# Reading a nanobody interface on a DUF4362 protein

The target was a DUF4362 domain-containing protein from Bacillus weihaiensis. Its binding site lay across several strands and their neighboring loops.

Target sequence: MNENELSRGVSSDFIPSVEDIVDSHGDIRNLETFFTYLEKVSEKVPETIRVVKYTTEGAPIIHDLAYDGENHIISTIDSTRDEFGQGDISRAICKSIEKEEMVDRTDYSLSGCDVVEHDRLILVEWE

Starting nanobody (VHH): DVQLVESGGGLVQPGGSLRLSCAASESISARDFLAWYRQGPGEQRELVAVITSDGAKFYADSVKGRFTISRDNAKNMVYLLMSNLRPEDTAVYYCNRFNAGPWGQGTQVTVSS

Predicted structure:
Amino acid sequence: MNENELSRGVSSDFIPSVEDIVDSHGDIRNLETFFTYLEKVSEKVPETIRVVKYTTEGAPIIHDLAYDGENHIISTIDSTRDEFGQGDISRAICKSIEKEEMVDRTDYSLSGCDVVEHDRLILVEWE
Amino acid sequence: DVQLVESGGGLVQPGGSLRLSCAASESISARDFLAWYRQGPGEQRELVAVITSDGAKFYADSVKGRFTISRDNAKNMVYLLMSNLRPEDTAVYYCNRFNAGPWGQGTQVTVSS
């Protein structure tokens, strides 16, 4: 790169689609799309969503959740644009999405994953 | 409407191999993830393997290193090569689009001496 160097940790070529759920450090675009997905999972209707989060350096972390209409969710975490991390694509098969209601927030997490690093928060919904 | 028909099952001894085939009646969408599932006696159906639209592969832990999923888009075929078979692999095997529709009849795999 012979002109301007890219900002450290920032991907220059990724733009979320209009349908994607985008979590900009707690400011979530398309949160209703996530709730529709939860309804489809509860109704055993197949569906796939994409949740995009950003590192503190601004690199996108892309988390795809593909539900098969049975009891399987394939979780794919694409960290290839994160220069400070492993920079890989990680996949797991998971059993469910768990909801934990607290006083000021609700946490949504994957559960029962065959790769334990995927048993983690998908989103936090603040009150 | 795409129909997926499984074949290639049979009786095999432990340690043996089988190749299952799944034929589509018409072109499968380039966007489809394709999958093999299995259901053992008295068990719930479980996912065995997925091949994504771009050819990436995912396997259940119980079959990693022993099974290989592949697809041939030109022939509208999906395959499952099963090696080093064990009695616990005994099941009816189903091919389906990962996030879609009705199940076929499946193909029986029996691993027994």

Numbering runs sequentially along each chain and follows no antibody scheme. All structures and changes in binding described here came from computation, not from measurement.

On the target, the strands supplied A66, Y67, I74, R91, A92 and I93, while the loops added P46, D68, E70, N71, H72 and D114. In the binder's CDR2, V50 rested on target I74 and F58 on target R91 and I93, while F98 in CDR3 covered target A66, D68 and I74. From the binder's framework, Y37 hydrogen-bonded to target D68, L47 met target H72, and W103 lay against target E70.

Every swap was made in the binder. Each mutant was compared with the working design, meaning the best sequence up to that point.

## 1. F58I/F98H

Two rings were replaced: F58, which touched target R91 and I93, and F98, which touched target A66, D68 and I74. Predicted binding was weaker. The mutant could not be placed reliably on the target, so neither swap could be singled out.

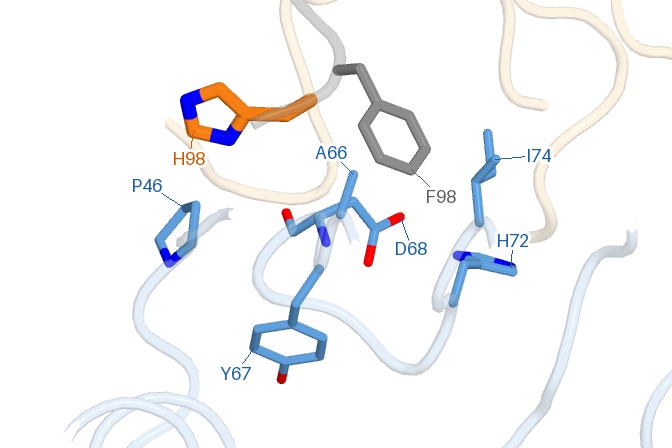
F98H overlaid on the earlier pose, with the old side chain in gray, the new one in orange, and target residues including A66, D68 and I74 in blue. These views use one predicted model apiece and draw its polar contacts as dashes; the text counts only contacts that most of the models share.

## 2. F58H/A100I

Histidine replaced F58 beside target R91 and I93, and isoleucine replaced A100 in CDR3, which grazed target P46. The pair was expected to hurt greatly. No dependable pose emerged; a more polar ring or added bulk in CDR3 could have been responsible.

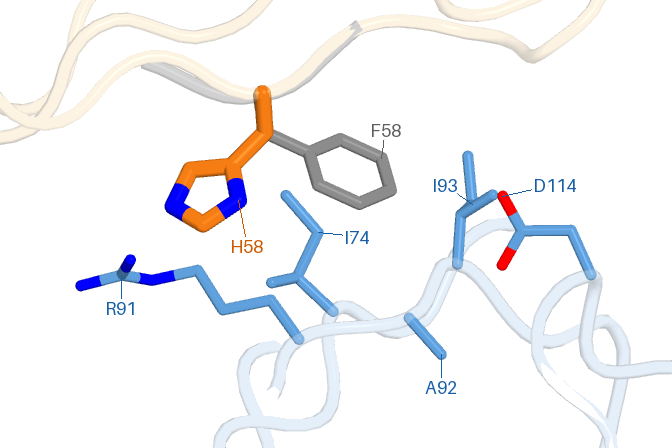
F58H overlaid on the earlier pose, near target I74, R91 and I93.

## 3. F98L/N99D

In CDR3, F98 lay on target A66, D68 and I74, while N99 only brushed target P46, T48, Y67 and D68. Changing them to leucine and aspartate was predicted to be very damaging. The new contacts were uncertain, but losing the ring and putting an acid near target D68 were both plausible costs.

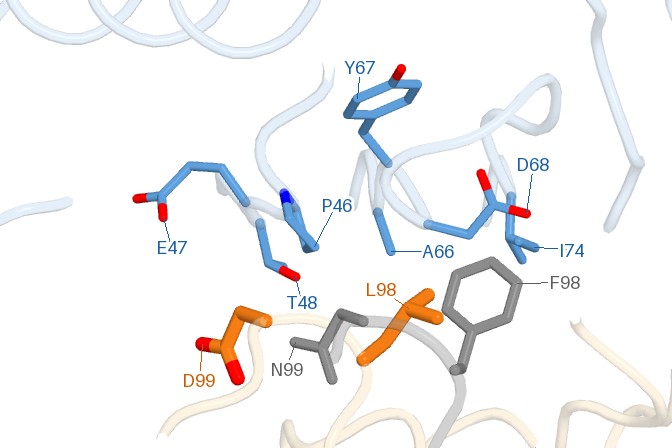
F98L/N99D with target P46, A66, D68 and I74.

## 4. F98I

Here F98 alone changed, putting isoleucine where the ring had covered target A66, D68 and I74. This swap was expected to hurt. Although the pose was unresolved, the result suggested that a smaller, branched side chain could not replace the ring's broad face.

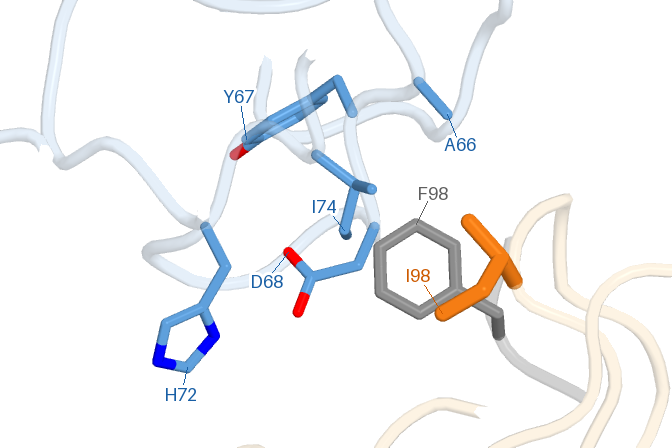
F98I beside target A66, D68 and I74.

## 5. N99G

Glycine removed the side chain of N99, which had lightly touched target P46, T48, Y67 and D68. Predicted binding was much stronger, and this mutant became the working design.

G99 itself only grazed target P46 and D68. Elsewhere, binder A56 gained contact with target R91, F58 with target I74, and F98 with target Y67, although Y37 stopped packing against target D68. Glycine's small size or backbone freedom probably let the surrounding interface settle more closely.

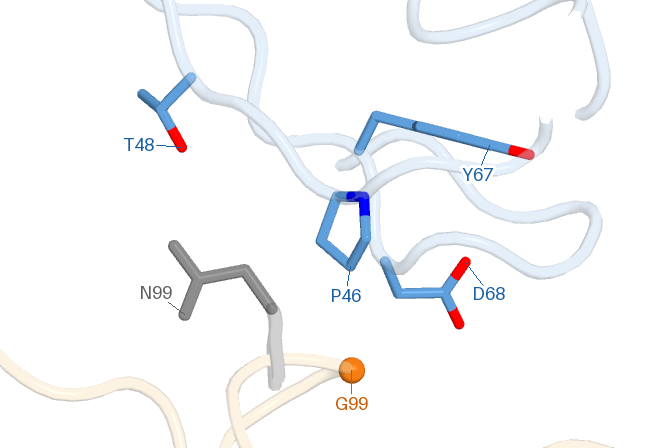
N99G near target P46, T48, Y67 and D68.

## 6. D54E/F58G/G99N

This mutant lengthened D54, a CDR2 salt-bridge partner of target R91, and removed the F58 ring from target I74, R91, A92 and I93. It also restored asparagine at G99, near target P46 and D68. The combination was predicted to be highly damaging. No trustworthy pose remained, and reversing the glycine swap could have explained much of the loss.

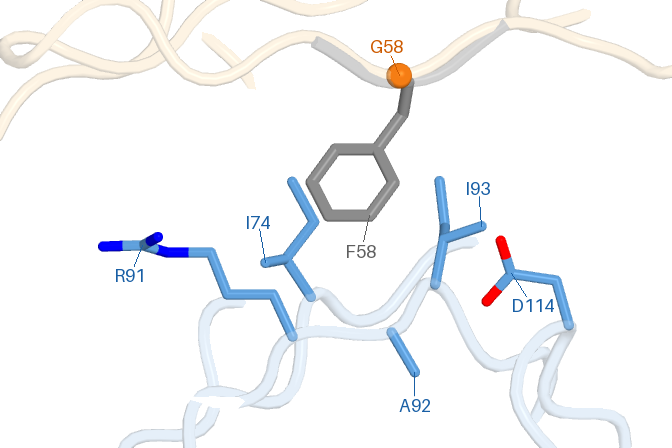
F58G overlaid on the earlier pose, facing target I74, R91, A92 and I93.

## 7. F58A/G99N

Alanine replaced F58 over target I74, R91, A92 and I93, and G99, skimming target P46 and D68, again became asparagine. Predicted binding was far weaker, with no clear pose. A methyl group probably covered too little surface, but its effect could not be separated from the loss of glycine.

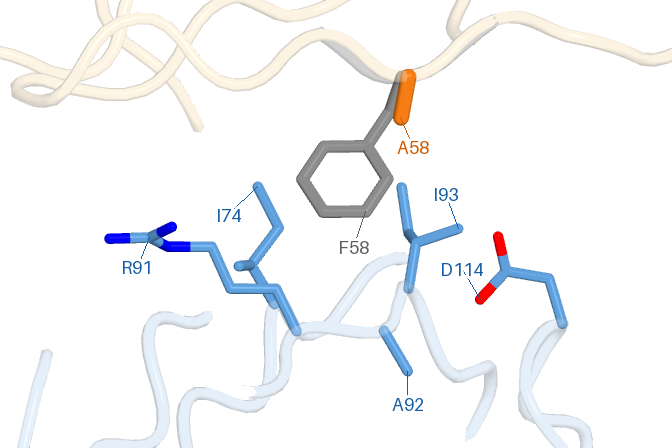
F58A overlaid on the earlier pose, with target I74, R91 and I93.

## 8. F58Y

Tyrosine added a hydroxyl to F58, the ring lying against target I74, R91, A92 and I93. The addition was expected to hurt badly.

Y58 hydrogen-bonded to the backbone of target R91 and still touched that residue and I93, but it left target I74 and A92. Binder A56 also lost contact with target R91. Accommodating the hydroxyl apparently cost more in packing than the hydrogen bond returned.

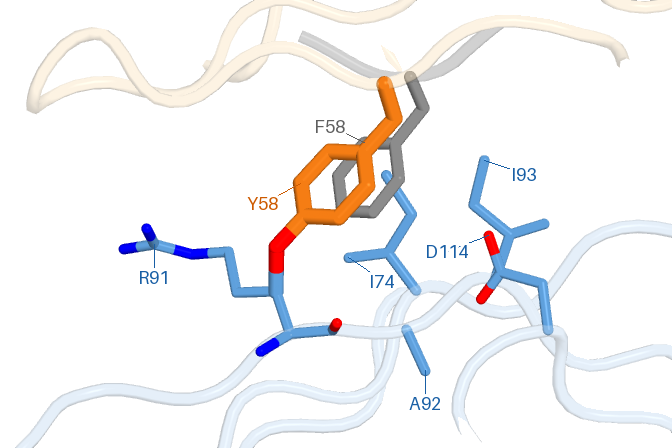
F58Y among target I74, R91, A92 and I93.

## 9. F98I/A100S

F98, by now touching target A66, Y67, D68, H72 and I74, became isoleucine, while A100, just reaching target P46, became serine. Much weaker binding was predicted, and the placement was uncertain. F98I had already been unfavorable alone, which made it the likelier cause without clearing the serine.

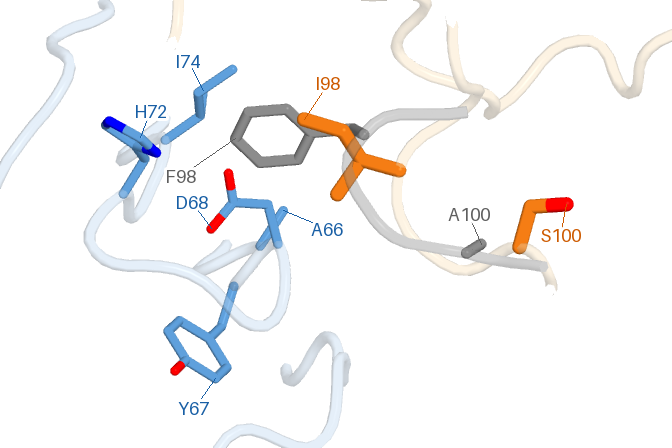
F98I/A100S overlaid on the earlier pose, near target A66, Y67, D68 and I74.

## 10. F33V/G99L

Valine shortened F33 in CDR1, which leaned on target I74, and leucine enlarged G99 beside target P46 and D68. Together they were predicted to be severely damaging. Without a reliable pose, reduced cover of target I74 and crowding in CDR3 both remained possible explanations.

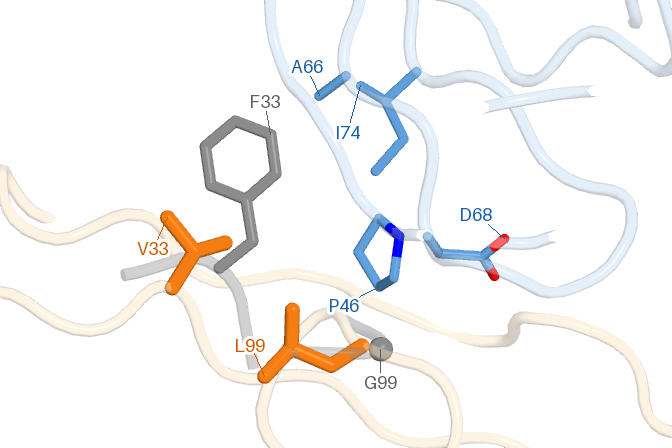
F33V/G99L with target P46, A66, D68 and I74.

## 11. F58S/F98V/G99A

These swaps took the F58 ring off target I74 and R91 through I93, took the F98 ring off the patch around target A66, and added a methyl at G99 near target P46. They were expected to hurt substantially. No convincing complex formed in the model, perhaps because so much nonpolar surface disappeared at once.

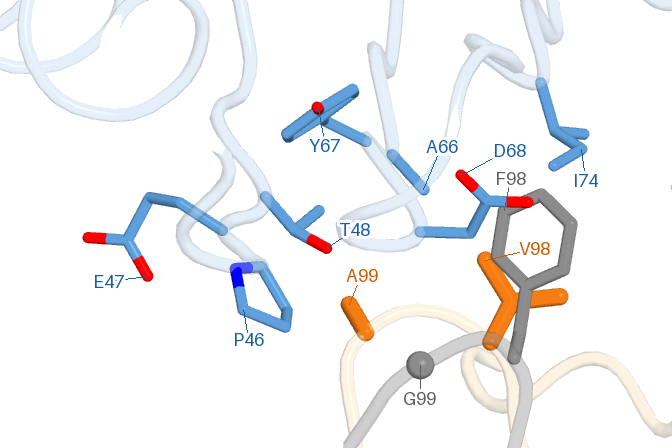
F98V/G99A near target P46, A66, D68 and I74.

## 12. G99P

Proline replaced G99, which made only glancing contact with target P46 and D68. Predicted binding became far weaker.

P99 sat more firmly against target P46, but binder F98 lost target Y67. Proline restricts the backbone, so it may have prevented the loop shape that glycine allowed. Direct contact at this position seemed less valuable than seating the neighboring ring.

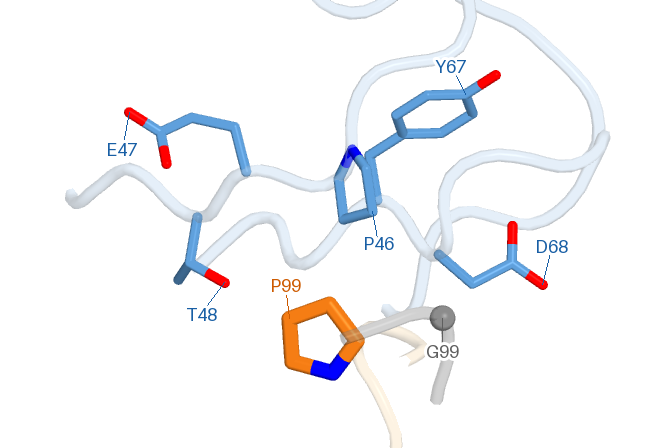
G99P beside target P46, Y67 and D68.

## 13. V50D

Aspartate replaced V50, a CDR2 residue resting on target I74. The swap was predicted to be very damaging, and no pose could be trusted. Burying a carboxylate against isoleucine would strip away its water without offering a polar partner, a likely source of the penalty.

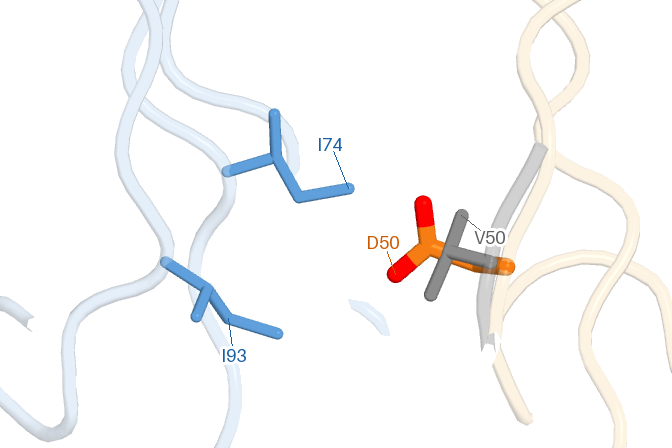
V50D overlaid on the earlier pose, next to target I74 and I93.

## 14. F98Y

A hydroxyl was added to F98, which contacted target A66, Y67, D68, H72 and I74. Predicted binding was much weaker. The new contacts were unresolved, but the hydroxyl may have lacked room or a partner. Aromatic character alone was evidently insufficient.

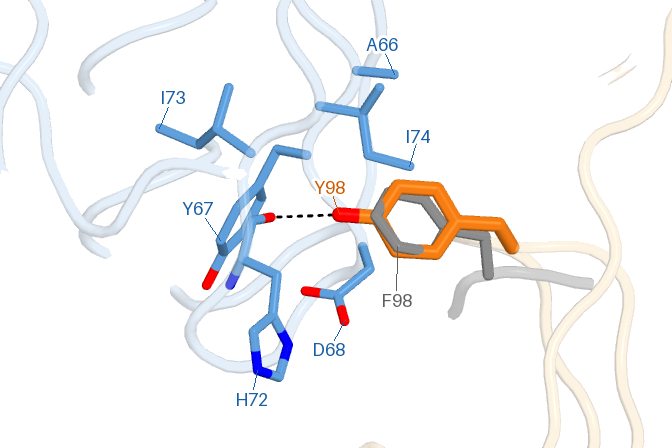
F98Y among target A66, Y67, D68, H72 and I74.

## 15. R31K/A56D/F58L

R31 in CDR1 had no lasting target contact, A56 touched target R91, and F58 covered target I74, R91, A92 and I93. Their replacement by lysine, aspartate and leucine was predicted to be highly advantageous, and all three entered the working design.

D56 formed a salt bridge with target R91, L58 kept contact with target I74, R91 and I93, and K31 remained uninvolved. Binder Q44 gained a hydrogen bond to target N71. Target H72 lost binder F98 but gained packing from binder Y37 and a backbone hydrogen bond with binder L47. The new charge pair was a plausible contributor, though no swap was tested alone.

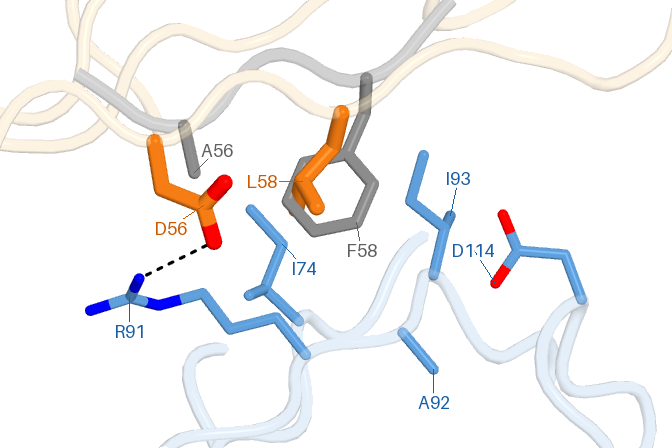
A56D/F58L with target I74, R91 and I93.

## 16. L58P

Proline took the place of L58, which spanned target I74, R91 and I93. This was expected to hurt greatly. P58 reached only target I93, and added packing between binder D56 and target R91 did not compensate. Proline was probably too short to bridge the patch and may also have strained the backbone.

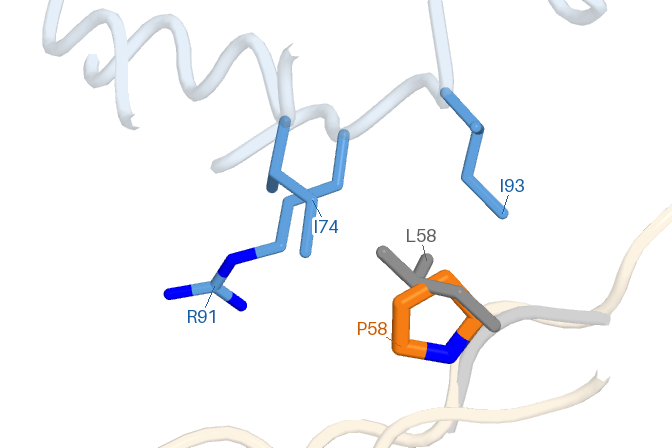
L58P facing target I74, R91 and I93.

## 17. L58M/Y59F/F98L

Methionine replaced L58 on target I74, R91 and I93. Its CDR2 neighbor Y59, which brushed target I93 and D114, lost its hydroxyl, and leucine replaced F98 on target A66, D68 and I74. Far weaker binding was predicted.

M58 kept its partners and added target A92, while F59 remained peripheral. L98, however, missed target A66, and binder Y37 lost target H72. This pointed toward F98L, although the combined swaps left that unproven.

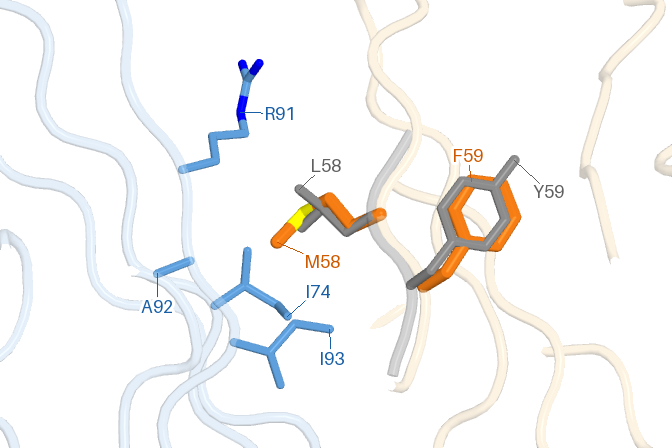
L58M/Y59F near target I74, R91, A92 and I93.

## 18. F33W/T52F

Two side chains grew: F33, which touched target I74, and T52 in CDR2, which touched target R91. The pair was expected to help and was carried into the working design.

W33 now reached target A66 as well as I74, F52 spanned target I74 and R91, and binder L58 picked up target A92. The larger rings probably covered the strands more completely, though their separate contributions were unknown.

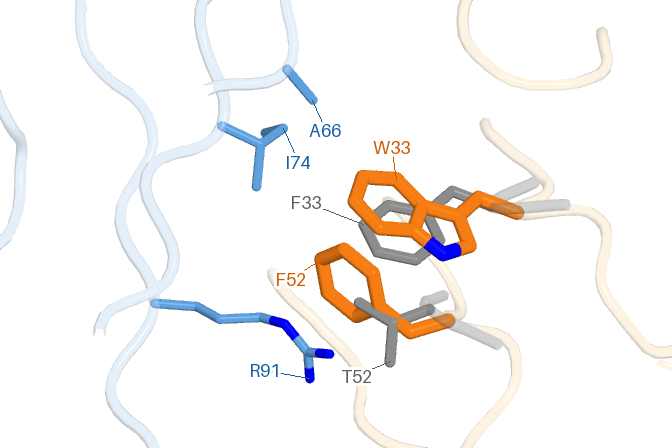
F33W/T52F against target A66, I74 and R91.

## 19. F52D/F98Y/G99N

Aspartate replaced F52 on target I74 and R91, tyrosine replaced F98 on target A66, Y67, D68 and I74, and asparagine replaced G99 near target P46 and D68. The set was predicted to be very damaging and gave no reliable pose. Earlier single swaps had disfavored both Y98 and N99, so little could be concluded about D52.

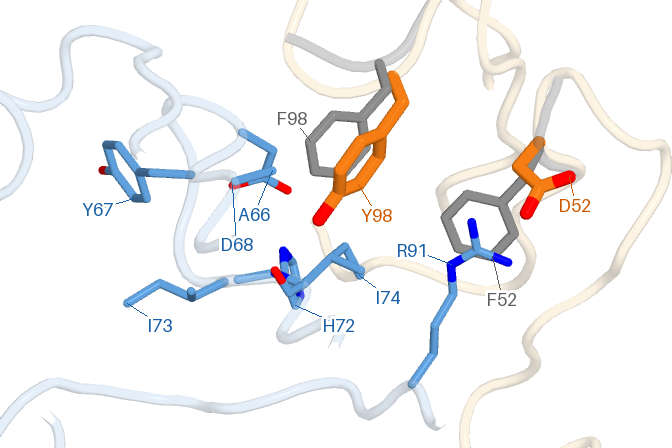
F52D/F98Y overlaid on the earlier pose, with target A66, D68, I74 and R91.

## What the predictions favored

The best design was mutant 18, which carried R31K/F33W/T52F/A56D/F58L/N99G. Its predicted binding was much stronger than that of the start, and its interface was modelled with confidence.

Final sequence: DVQLVESGGGLVQPGGSLRLSCAASESISAKDWLAWYRQGPGEQRELVAVIFSDGDKLYADSVKGRFTISRDNAKNMVYLLMSNLRPEDTAVYYCNRFGAGPWGQGTQVTVSS

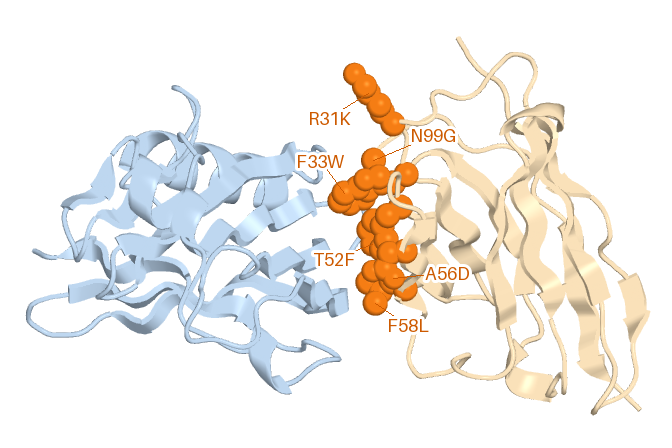
The final complex, with the target in pale blue, the binder in pale orange, and side chains that differ from the start as orange spheres.

The predictions favored broad nonpolar cover around target I74, supplied by binder W33, F52, L58 and F98. Position 98 did best with phenylalanine, since every mutant that replaced it lost ground. Position 58 accommodated phenylalanine or leucine, both able to span target I74, R91 and I93. At position 99 glycine was preferred, probably because it let other residues seat well.

Around this center, the favored design offered complementary polar groups. Binder D54 and D56 paired with target R91, and binder R45 with target E70, against which binder W103 also rested. Framework residues Y37, Q44 and L47 made hydrogen bonds to target D68, N71 and H72, respectively. Binder D61 remained near the like-charged target D114, a possible repulsion that no mutant tested.

The clearest things to avoid in the binder, judging from predictions for single swaps, were an acid at 50, tyrosine at 58 or 98, isoleucine at 98, proline at 58 or 99, and asparagine at 99. As Y58 and P99 suggested, a new contact could be a poor trade when it disturbed the packing around it.